The binding site on this YbaB/EbfC DNA-binding family protein from Pseudonocardiaceae poses a mixed chemical problem: its largely helical surface sets aromatic and aliphatic side chains among charged and polar ones. A binder has to cover the greasy parts without stranding a polar group away from water or a partner.

Target sequence: MAEPTFGFDGARTEQELERWAAGVTAKAERYQEMQRQVTGVTGTAVSRDGVVTVVVDSGGAVTDIRFTDGIRNHTGDALSRLVSETMRTAQSRITDQVAEIMRTTVGDDPATVEAVVSNYRQRFPEPEPDQRDPRRRSREDLNDDDDFGDNPFRR

Starting binder, a 93-residue minibinder: SSDSVKEKIKKAKKIILKVLKKLLRLIKKNGGSEKLIKLIEEQIKIVKESKDFLDLVSVLAILKDILKSPIFKPVDEEVDPEKIIAELIEENS

Predicted structure:
């Protein structure tokens, strides 16, 4: 047989096929459970001053934004930055949840775990820390390429 | 970017579907178990309905397991699940 060859050999092969098929089926069920759990993941963040709350779904889409009356204390520019920061923080909280779900469902496949976690980390990077002073990113670092860095609007 | 990722997902879906359908035909032709047939049919459904990287990775992980089995020989030389996964990640590296 030139293509996948079932029935390589004898009765022993039949038992091996049944055991193998059961194993692959069990593994597929773990991946289905993983996907079901990931679909339920949300990210939530509240700005430091408590004025803005953002909720995102597992794909990073914003599903809720709430403001308090404290928005009156912000200029438009300041509020825009606060919303953007809060949204990125909410999105960044997806990755760790996905990573934990992957470890608890399919942790015996570390290559796939790393691939998925890397994908989420690329899509939803950690916010940059700089809250005490106006932070300087190294000047449009030539290709630091974070989301908002590689030319989403901010770069 | 974004559009490039969507095109890679569409390309990956096409390749994965071709491989899965070929596997299904060979399994049926060679008397494969009903459990295995149902598993492959389920993966085909997942790929057809998929719009997301995660769905495809899950199917590719299952394919990787199937293709590495000593019971199978490679179904198609142009398909390497690990390479397809790496290409999908490359968009985000």
């Amino acid at each position: 047989m030139a293509e996948p060859t079932f029935g390589f050999d004898g009765a022993r092969t039949e038992q091996e096929l049944e055991r193998w098929a059961a194993g692959v089926t069990a593994k597929a069920e773990r991946y289905q459970e993983m996907q079901r759990q990931v679909t339920g993941v949300t990210g939530t963040a509240v700005s430091r001053d408590g004025v803005v709350t953002v909720v995102v779904d597992s794909g990073g889409a914003v599903t809720d934004i709430r403001f308090t009356d404290g928005i009156r204390n912000h200029t438009g520019d300041a509020l825009s930055r606060l919303v953007s920061e809060t949204m990125r923080t909410a999105q960044s909280r997806i990755t760790d949840q996905v990573a934990e779900i992957m470890r608890t469902t399919v942790g015996d496949d570390p290559a796939t775990v790393e691939a998925v976690v890397s994908n989420y980390r690329q899509r939803f990077p950690e916010p940059e820390p700089d809250q005490r002073d106006p932070r300087r990113r190294s000047r449009e670092d030539l290709n630091d390429d974070d989301d908002f860095g590689d030319n989403p609007f901010r770069r | 970017s974004s559009d490039s990722v969507k095109e890679k997902i569409k390309k990956a879906k096409k390749i994965i579907l071709k491989v899965l359908k070929k596997l299904l035909r060979l399994i049926k032709k060679n008397g494969g178990s009903e459990k295995l047939i149902k598993l492959i049919e389920e993966q085909i459904k997942i790929v057809k309905e998929s719009k997301d990287f995660l769905d495809l990775v899950s199917v590719l992980a299952i394919l990787k397991d199937i293709l590495k089995s000593p019971i199978f020989k490679p179904v198609d030389e142009e398909v390497d699940p690990e390479k397809i996964i790496a290409e999908l990640i490359e968009e985000n590296s």

All structures and binding effects here are computed predictions, not laboratory measurements. Each variant is made from the baseline, the best design up to that point, and mutations are always in the binder.

## Variant 1

Q: I27 touches the target's F6, and L54 lies against its M34, Q35, V38 and V116. Do I to V at position 27 and L to K at position 54 improve complementarity?

A: No, predicted binding worsens, and the binder cannot be placed reliably. A charge in a largely nonpolar patch is a plausible cause, though the shorter valine may contribute.

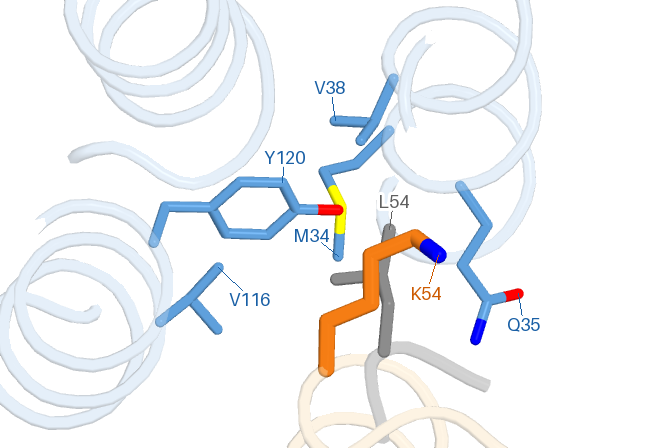
L to K at position 54 near the target's M34, V38 and V116, with the old side chain gray, the new one orange and target residues blue. Only one of the repeated predictions is pictured each time, with dashes for its possible hydrogen bonds; the text counts only contacts that most of the models share.

## Variant 2

Q: L54 occupies that same patch, and K64 forms a salt bridge with the target's D109. With L to Q at position 54 and K to E at position 64, does the variant bind worse than the baseline?

A: Yes, it is predicted to be worse, again without a trustworthy placement. Glutamine is polar for this patch, and glutamate could repel D109.

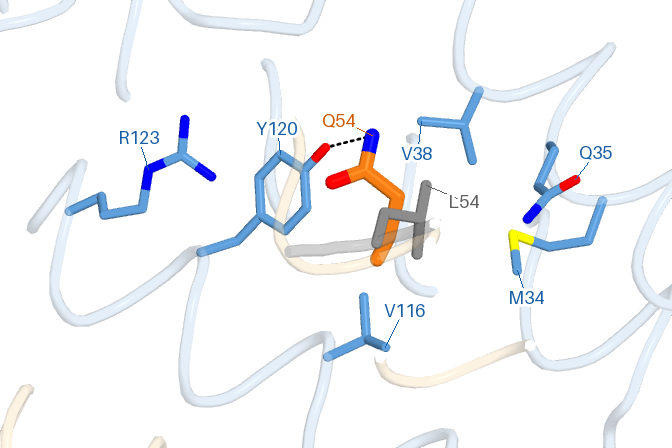
L to Q at position 54 near the target's M34, Q35, V38 and V116.

## Variant 3

Q: K35 grazes the target's T25, and I66 rests on its W20 and V24. Do K to R at position 35 and I to L at position 66 disrupt association?

A: No, predicted association is greatly promoted, and this becomes the baseline. R35 forms a salt bridge with the target's E18 and lies along A21, A22 and T25, while L66 keeps W20. Arginine's reach and broad charged tip offer a likely explanation, though neither mutation is tested alone.

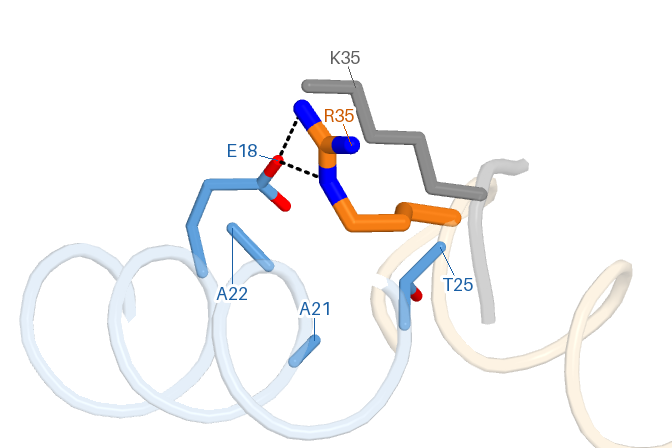
K to R at position 35 with the target's E18, A21, A22 and T25.

## Variant 4

Q: I27 brushes the target's F6, while S33 touches its L17 and hydrogen-bonds to its E18. Do I to L at position 27 and S to E at position 33 tend to improve or spoil binding?

A: They seem to do neither in the prediction. L27 leaves the target, E33 only skims it, and R35 loses its salt bridge. The binder's L26 picks up F6, which may compensate.

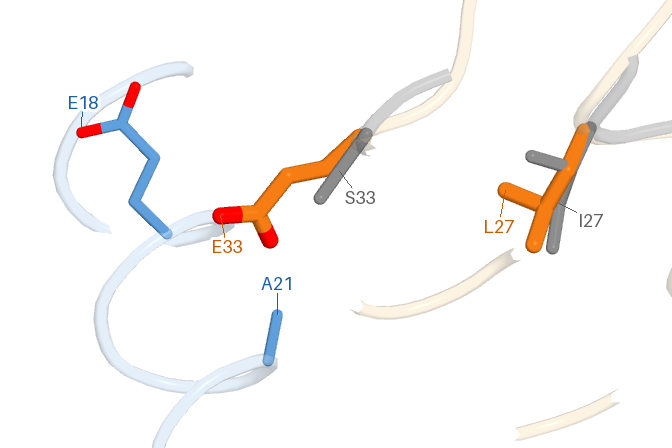
S to E at position 33 and I to L at position 27, with the target's E18 and A21 and the old binder superimposed on the new pose.

## Variant 5

Q: L26 has no lasting target contact, and R35 pairs with the target's E18. Might L to Y at position 26 and R to E at position 35 be expected to weaken binding?

A: Yes, poorer binding is expected. Y26 finds no partner, and E35 merely grazes the target's T25. Reversing the charge removes the salt bridge and probably repels E18.

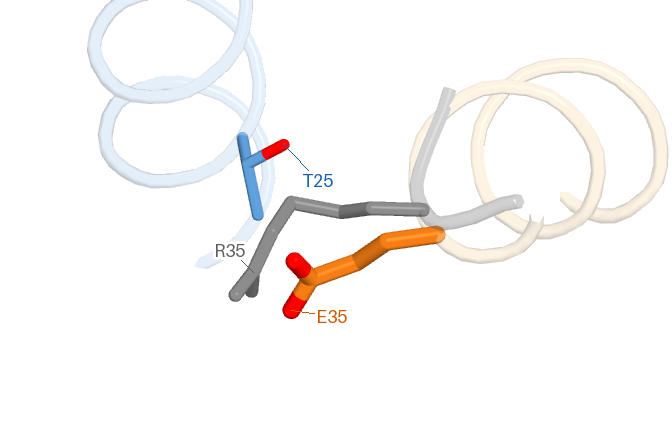
R to E at position 35 near the target's T25, with the old binder superimposed on the new pose.

## Variant 6

Q: S33 meets the target's L17 and E18, and S69 touches its W20. How do S to N at position 33 and S to H at position 69 affect the bound state?

A: The modelled bound state is stabilised, and both mutations join the baseline. N33 keeps the hydrogen bond to E18, H69 spans the target's F6, L17 and W20, and the binder's F53 gains the target's Y120. A ring may cover more nonpolar surface than serine, but the credit cannot be divided.

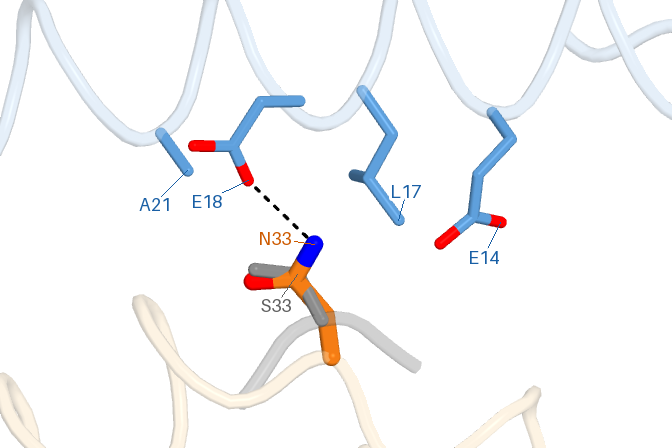
S to N at position 33 near the target's L17, E18 and A21.

## Variant 7

Q: F53 rests on the target's Y120, and A61 on its Y31. Do F to P at position 53 and A to L at position 61 improve complementarity?

A: No, predicted binding worsens. L61 adds the target's T112, but P53 loses contact and K64 loses its salt bridge. Proline removes an aromatic ring and may distort the helix.

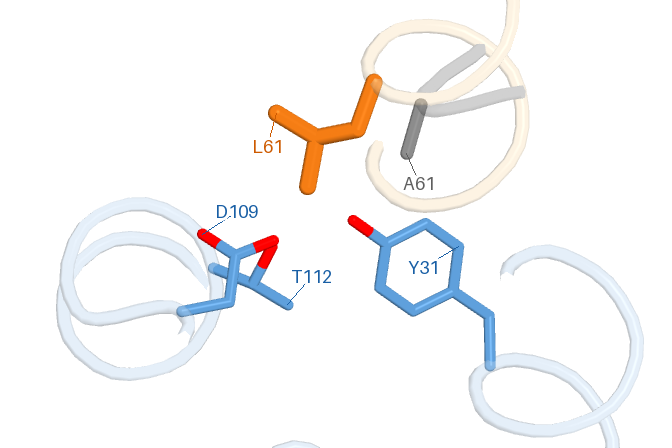
A to L at position 61 with the target's Y31, D109 and T112.

## Variant 8

Q: R35 pairs with the target's E18, and L54 fills the patch around its M34 and V38. With R to Y at position 35 and L to Y at position 54, is binding worse than the baseline's?

A: Yes, it is predicted to be far worse. Y35 touches E18 without a salt bridge. Y54 reaches the target's Y120 and hydrogen-bonds to T39, but gives up M34. Lost charge and awkward bulk could both contribute.

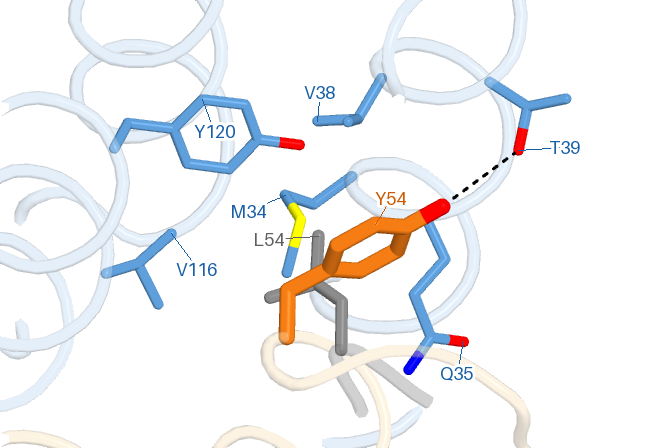
L to Y at position 54 with the target's M34, V38, T39 and Y120.

## Variant 9

Q: A61 touches the target's Y31, and D65 forms a salt bridge with its K27. Do A to L at position 61 and D to A at position 65 disrupt association?

A: No, predicted association is essentially unaffected. L61 adds the target's D109 and T112, while A65 touches K27 without the charge pairing. Leucine appears tolerable here, pointing to proline as the problem in variant 7.

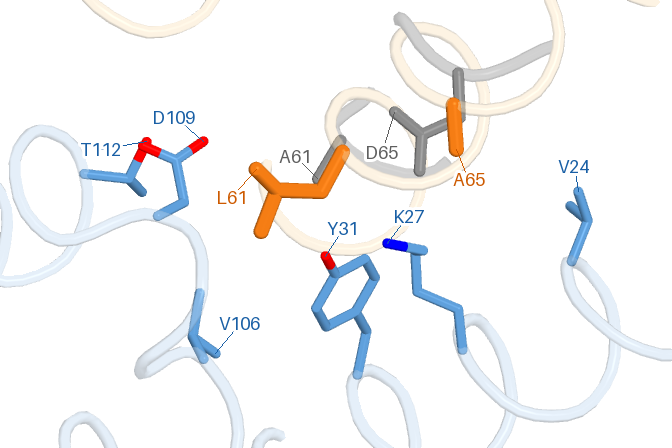
A to L at position 61 and D to A at position 65, with the target's K27, Y31, D109 and T112.

## Variant 10

Q: I46 skims the target's Q32, and I71 touches its F6. Do I to T at position 46 and I to P at position 71 tend to improve or spoil binding?

A: They tend to spoil predicted binding. T46 loses contact, P71 shifts to the target's F8, and H69 lets go of its L17. Proline may reshape the loop, or threonine may weaken its helix.

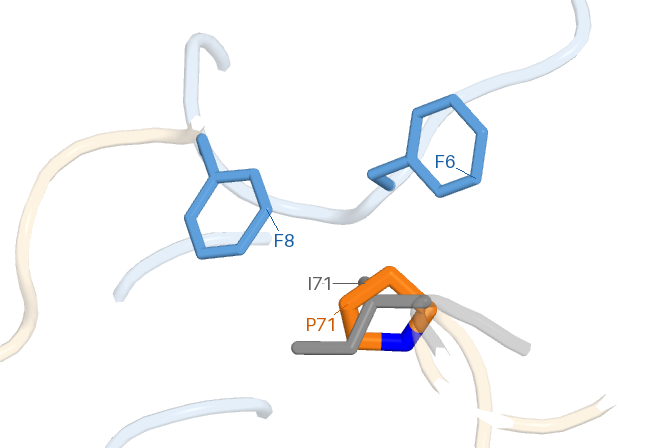
I to P at position 71 with the target's F6 and F8.

## Variant 11

Q: S58 touches the target's Y31, while I85 has no persistent partner there. Might S to I at position 58 and I to F at position 85 be expected to weaken binding?

A: No, binding should be similar. I58 adds the target's M34 and Q35, and F85 reaches its A115. These gains may be offset as F53 leaves Y120 and K64 loses its salt bridge.

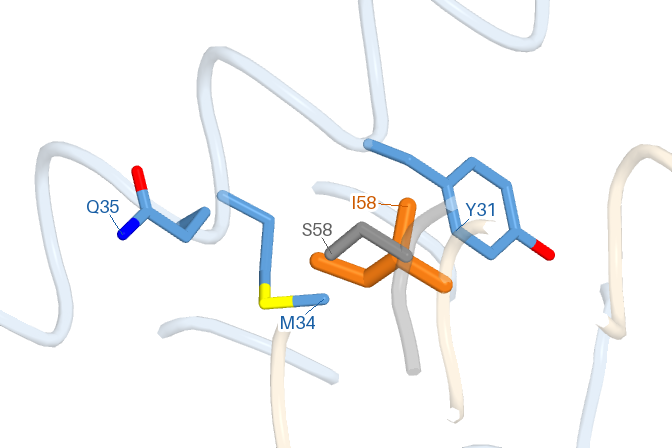
S to I at position 58 with the target's Y31, M34 and Q35.

## Variant 12

Q: L54 contacts the target's M34, Q35, V38 and V116, while K73 stays clear. How do L to R at position 54 and K to Y at position 73 affect the bound state?

A: The modelled bound state is destabilised. Y73 also stays clear. R54 hydrogen-bonds to the target's Q35 and Y120 but abandons M34 and V116, suggesting that polar bonds cannot replace leucine's nonpolar fit.

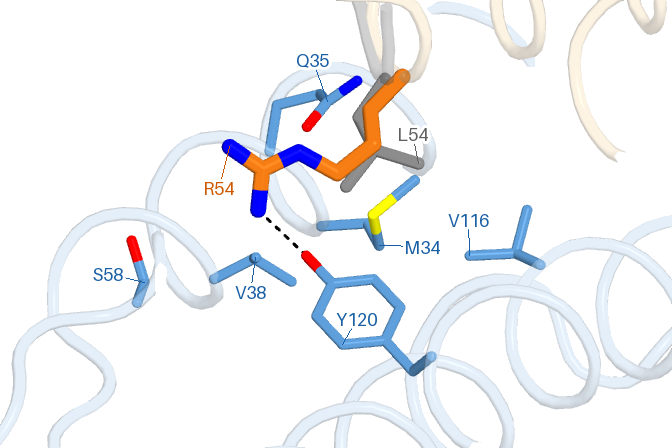
L to R at position 54 with the target's M34, Q35, V116 and Y120.

## Variant 13

Q: I71 touches the target's F6, and F72 its W20. Do I to V at position 71 and F to M at position 72 improve complementarity?

A: No, predicted binding is about the same. V71 drops F6, while M72 keeps W20. The F6 contact seems dispensable here, and methionine can apparently stand in for the ring.

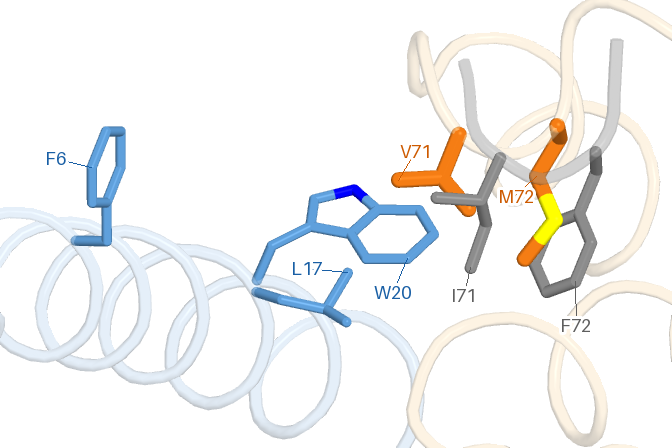
F to M at position 72 and I to V at position 71, with the target's F6, L17 and W20.

## Variant 14

Q: N33 hydrogen-bonds to the target's E18, and L36 nestles against its L17, W20 and A21. With N to M at position 33 and L to W at position 36, is binding worse than the baseline's?

A: Yes, it is predicted to be far worse. M33 loses the hydrogen bond. W36 keeps leucine's neighbours and bonds to the L17 backbone, but the binder's L66 and F72 both leave W20, suggesting crowding.

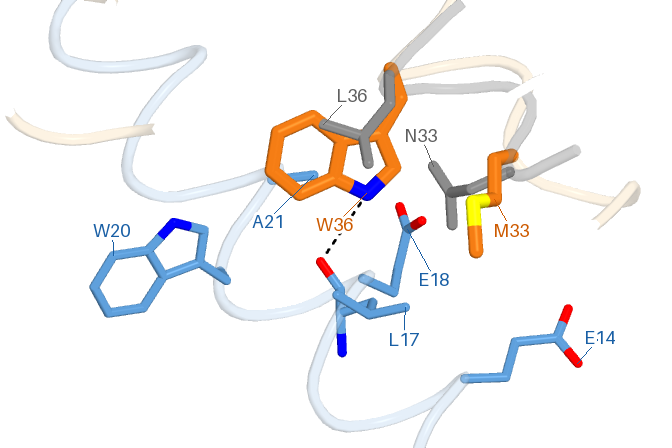
L to W at position 36 and N to M at position 33, with the target's L17, E18, W20 and A21.

## Variant 15

Q: A61 touches the target's Y31, and H69 spans its F6, L17 and W20. Do A to V at position 61 and H to S at position 69 disrupt association?

A: No, predicted association hardly changes. V61 keeps Y31, S69 retains only W20, and K64 loses its salt bridge. Unless valine compensates, histidine may matter less in variant 6 than its contacts suggest.

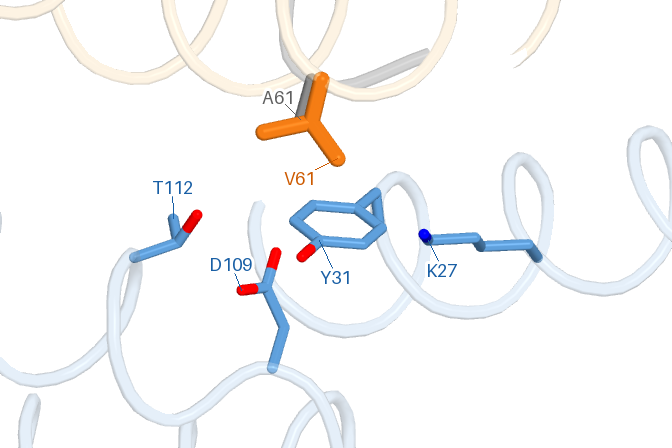
A to V at position 61 near the target's K27, Y31, D109 and T112.

## Variant 16

Q: K64 bonds to the target's D109 and T112, and H69 covers its F6, L17 and W20. Do K to R at position 64 and H to F at position 69 tend to improve or spoil binding?

A: They seem to do neither in the prediction. R64 keeps both bonds but nears the target's positive K27. F69 trades F6 for F8, and F72 leaves W20. Largely preserved chemistry may explain the tie.

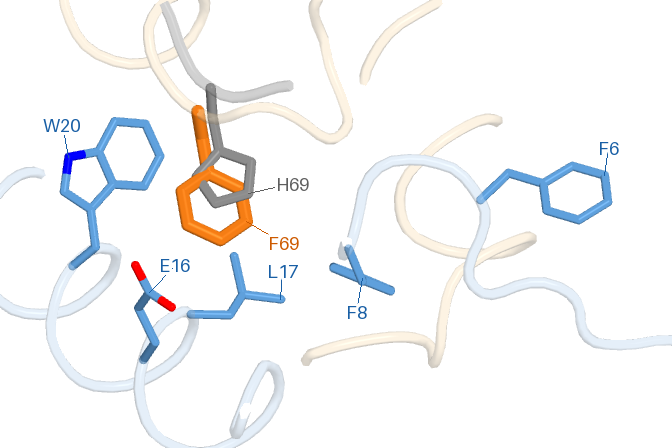
H to F at position 69 with the target's F6, F8, L17 and W20.

## Variant 17

Q: K51 makes no lasting target contact, and E91 just brushes the target's Q122. Might K to E at position 51 and E to N at position 91 be expected to weaken binding?

A: No, binding should be similar. E51 remains uninvolved and N91 still brushes Q122, so both positions are probably too peripheral to matter.

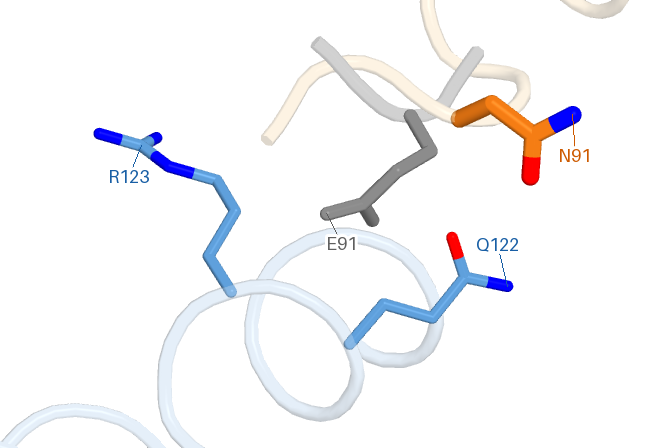
E to N at position 91 near the target's Q122 and R123.

## Variant 18

Q: D52 has no regular target partner, and D55 hydrogen-bonds to the target's Q35. How do D to L at position 52 and D to L at position 55 affect the bound state?

A: The modelled bound state is greatly destabilised, with no dependable placement. Leucine cannot make D55's side-chain hydrogen bond. D52 sits just before a helix and may cap it, so the binder's own structure could also suffer.

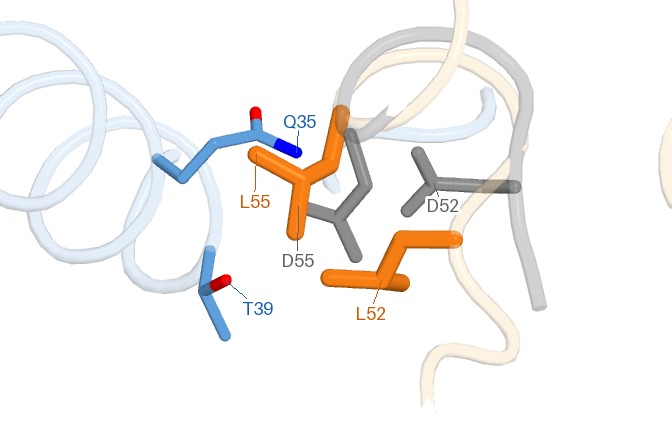
D to L at positions 52 and 55 near the target's Q35 and T39, with the variant superimposed on the earlier pose.

## The resulting design

The best design is variant 6, which has a confidently modelled interface and is predicted to bind far better than the start. It carries S to N at position 33, K to R at position 35, I to L at position 66 and S to H at position 69.

Final sequence: SSDSVKEKIKKAKKIILKVLKKLLRLIKKNGGNERLIKLIEEQIKIVKESKDFLDLVSVLAILKDLLKHPIFKPVDEEVDPEKIIAELIEENS

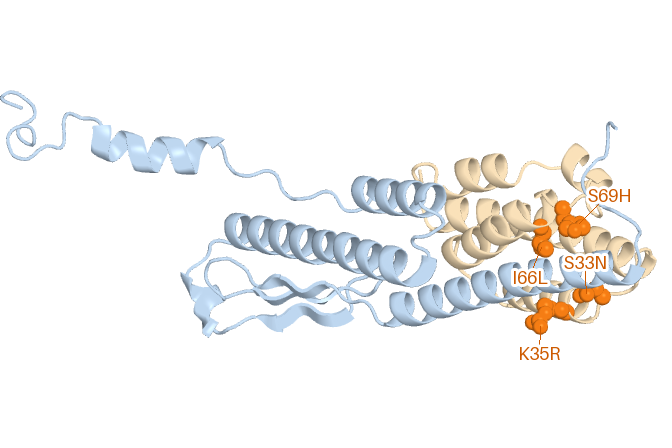
The final complex, with the target pale blue, the binder pale orange and side chains that differ from the start as orange spheres.

## What this target wants

Because the mutations come in pairs, these preferences are inferences. The predictions favor two nonpolar anchors. One is the binder's L54 against the target's M34, V38 and V116, with F53 nearby on Y120; every variant with K, Q, Y or R at position 54 fares worse. The other surrounds the target's W20, where leucines at binder positions 36 and 66 sit with F or M at position 72.

Beside these anchors, the predictions favor arginine at position 35 and a small polar residue at position 33, both facing the target's E18. They also favor keeping the aspartates at positions 52 and 55, the latter bonding to the target's Q35.

Binder positions 58, 61 and 69 accept some variety, and the salt bridges from positions 64 and 65 can each be lost without a net predicted cost. The changes to avoid are polar or bulky residues at position 54, acid or tyrosine at position 35, tryptophan at position 36, and proline at position 53 or 71.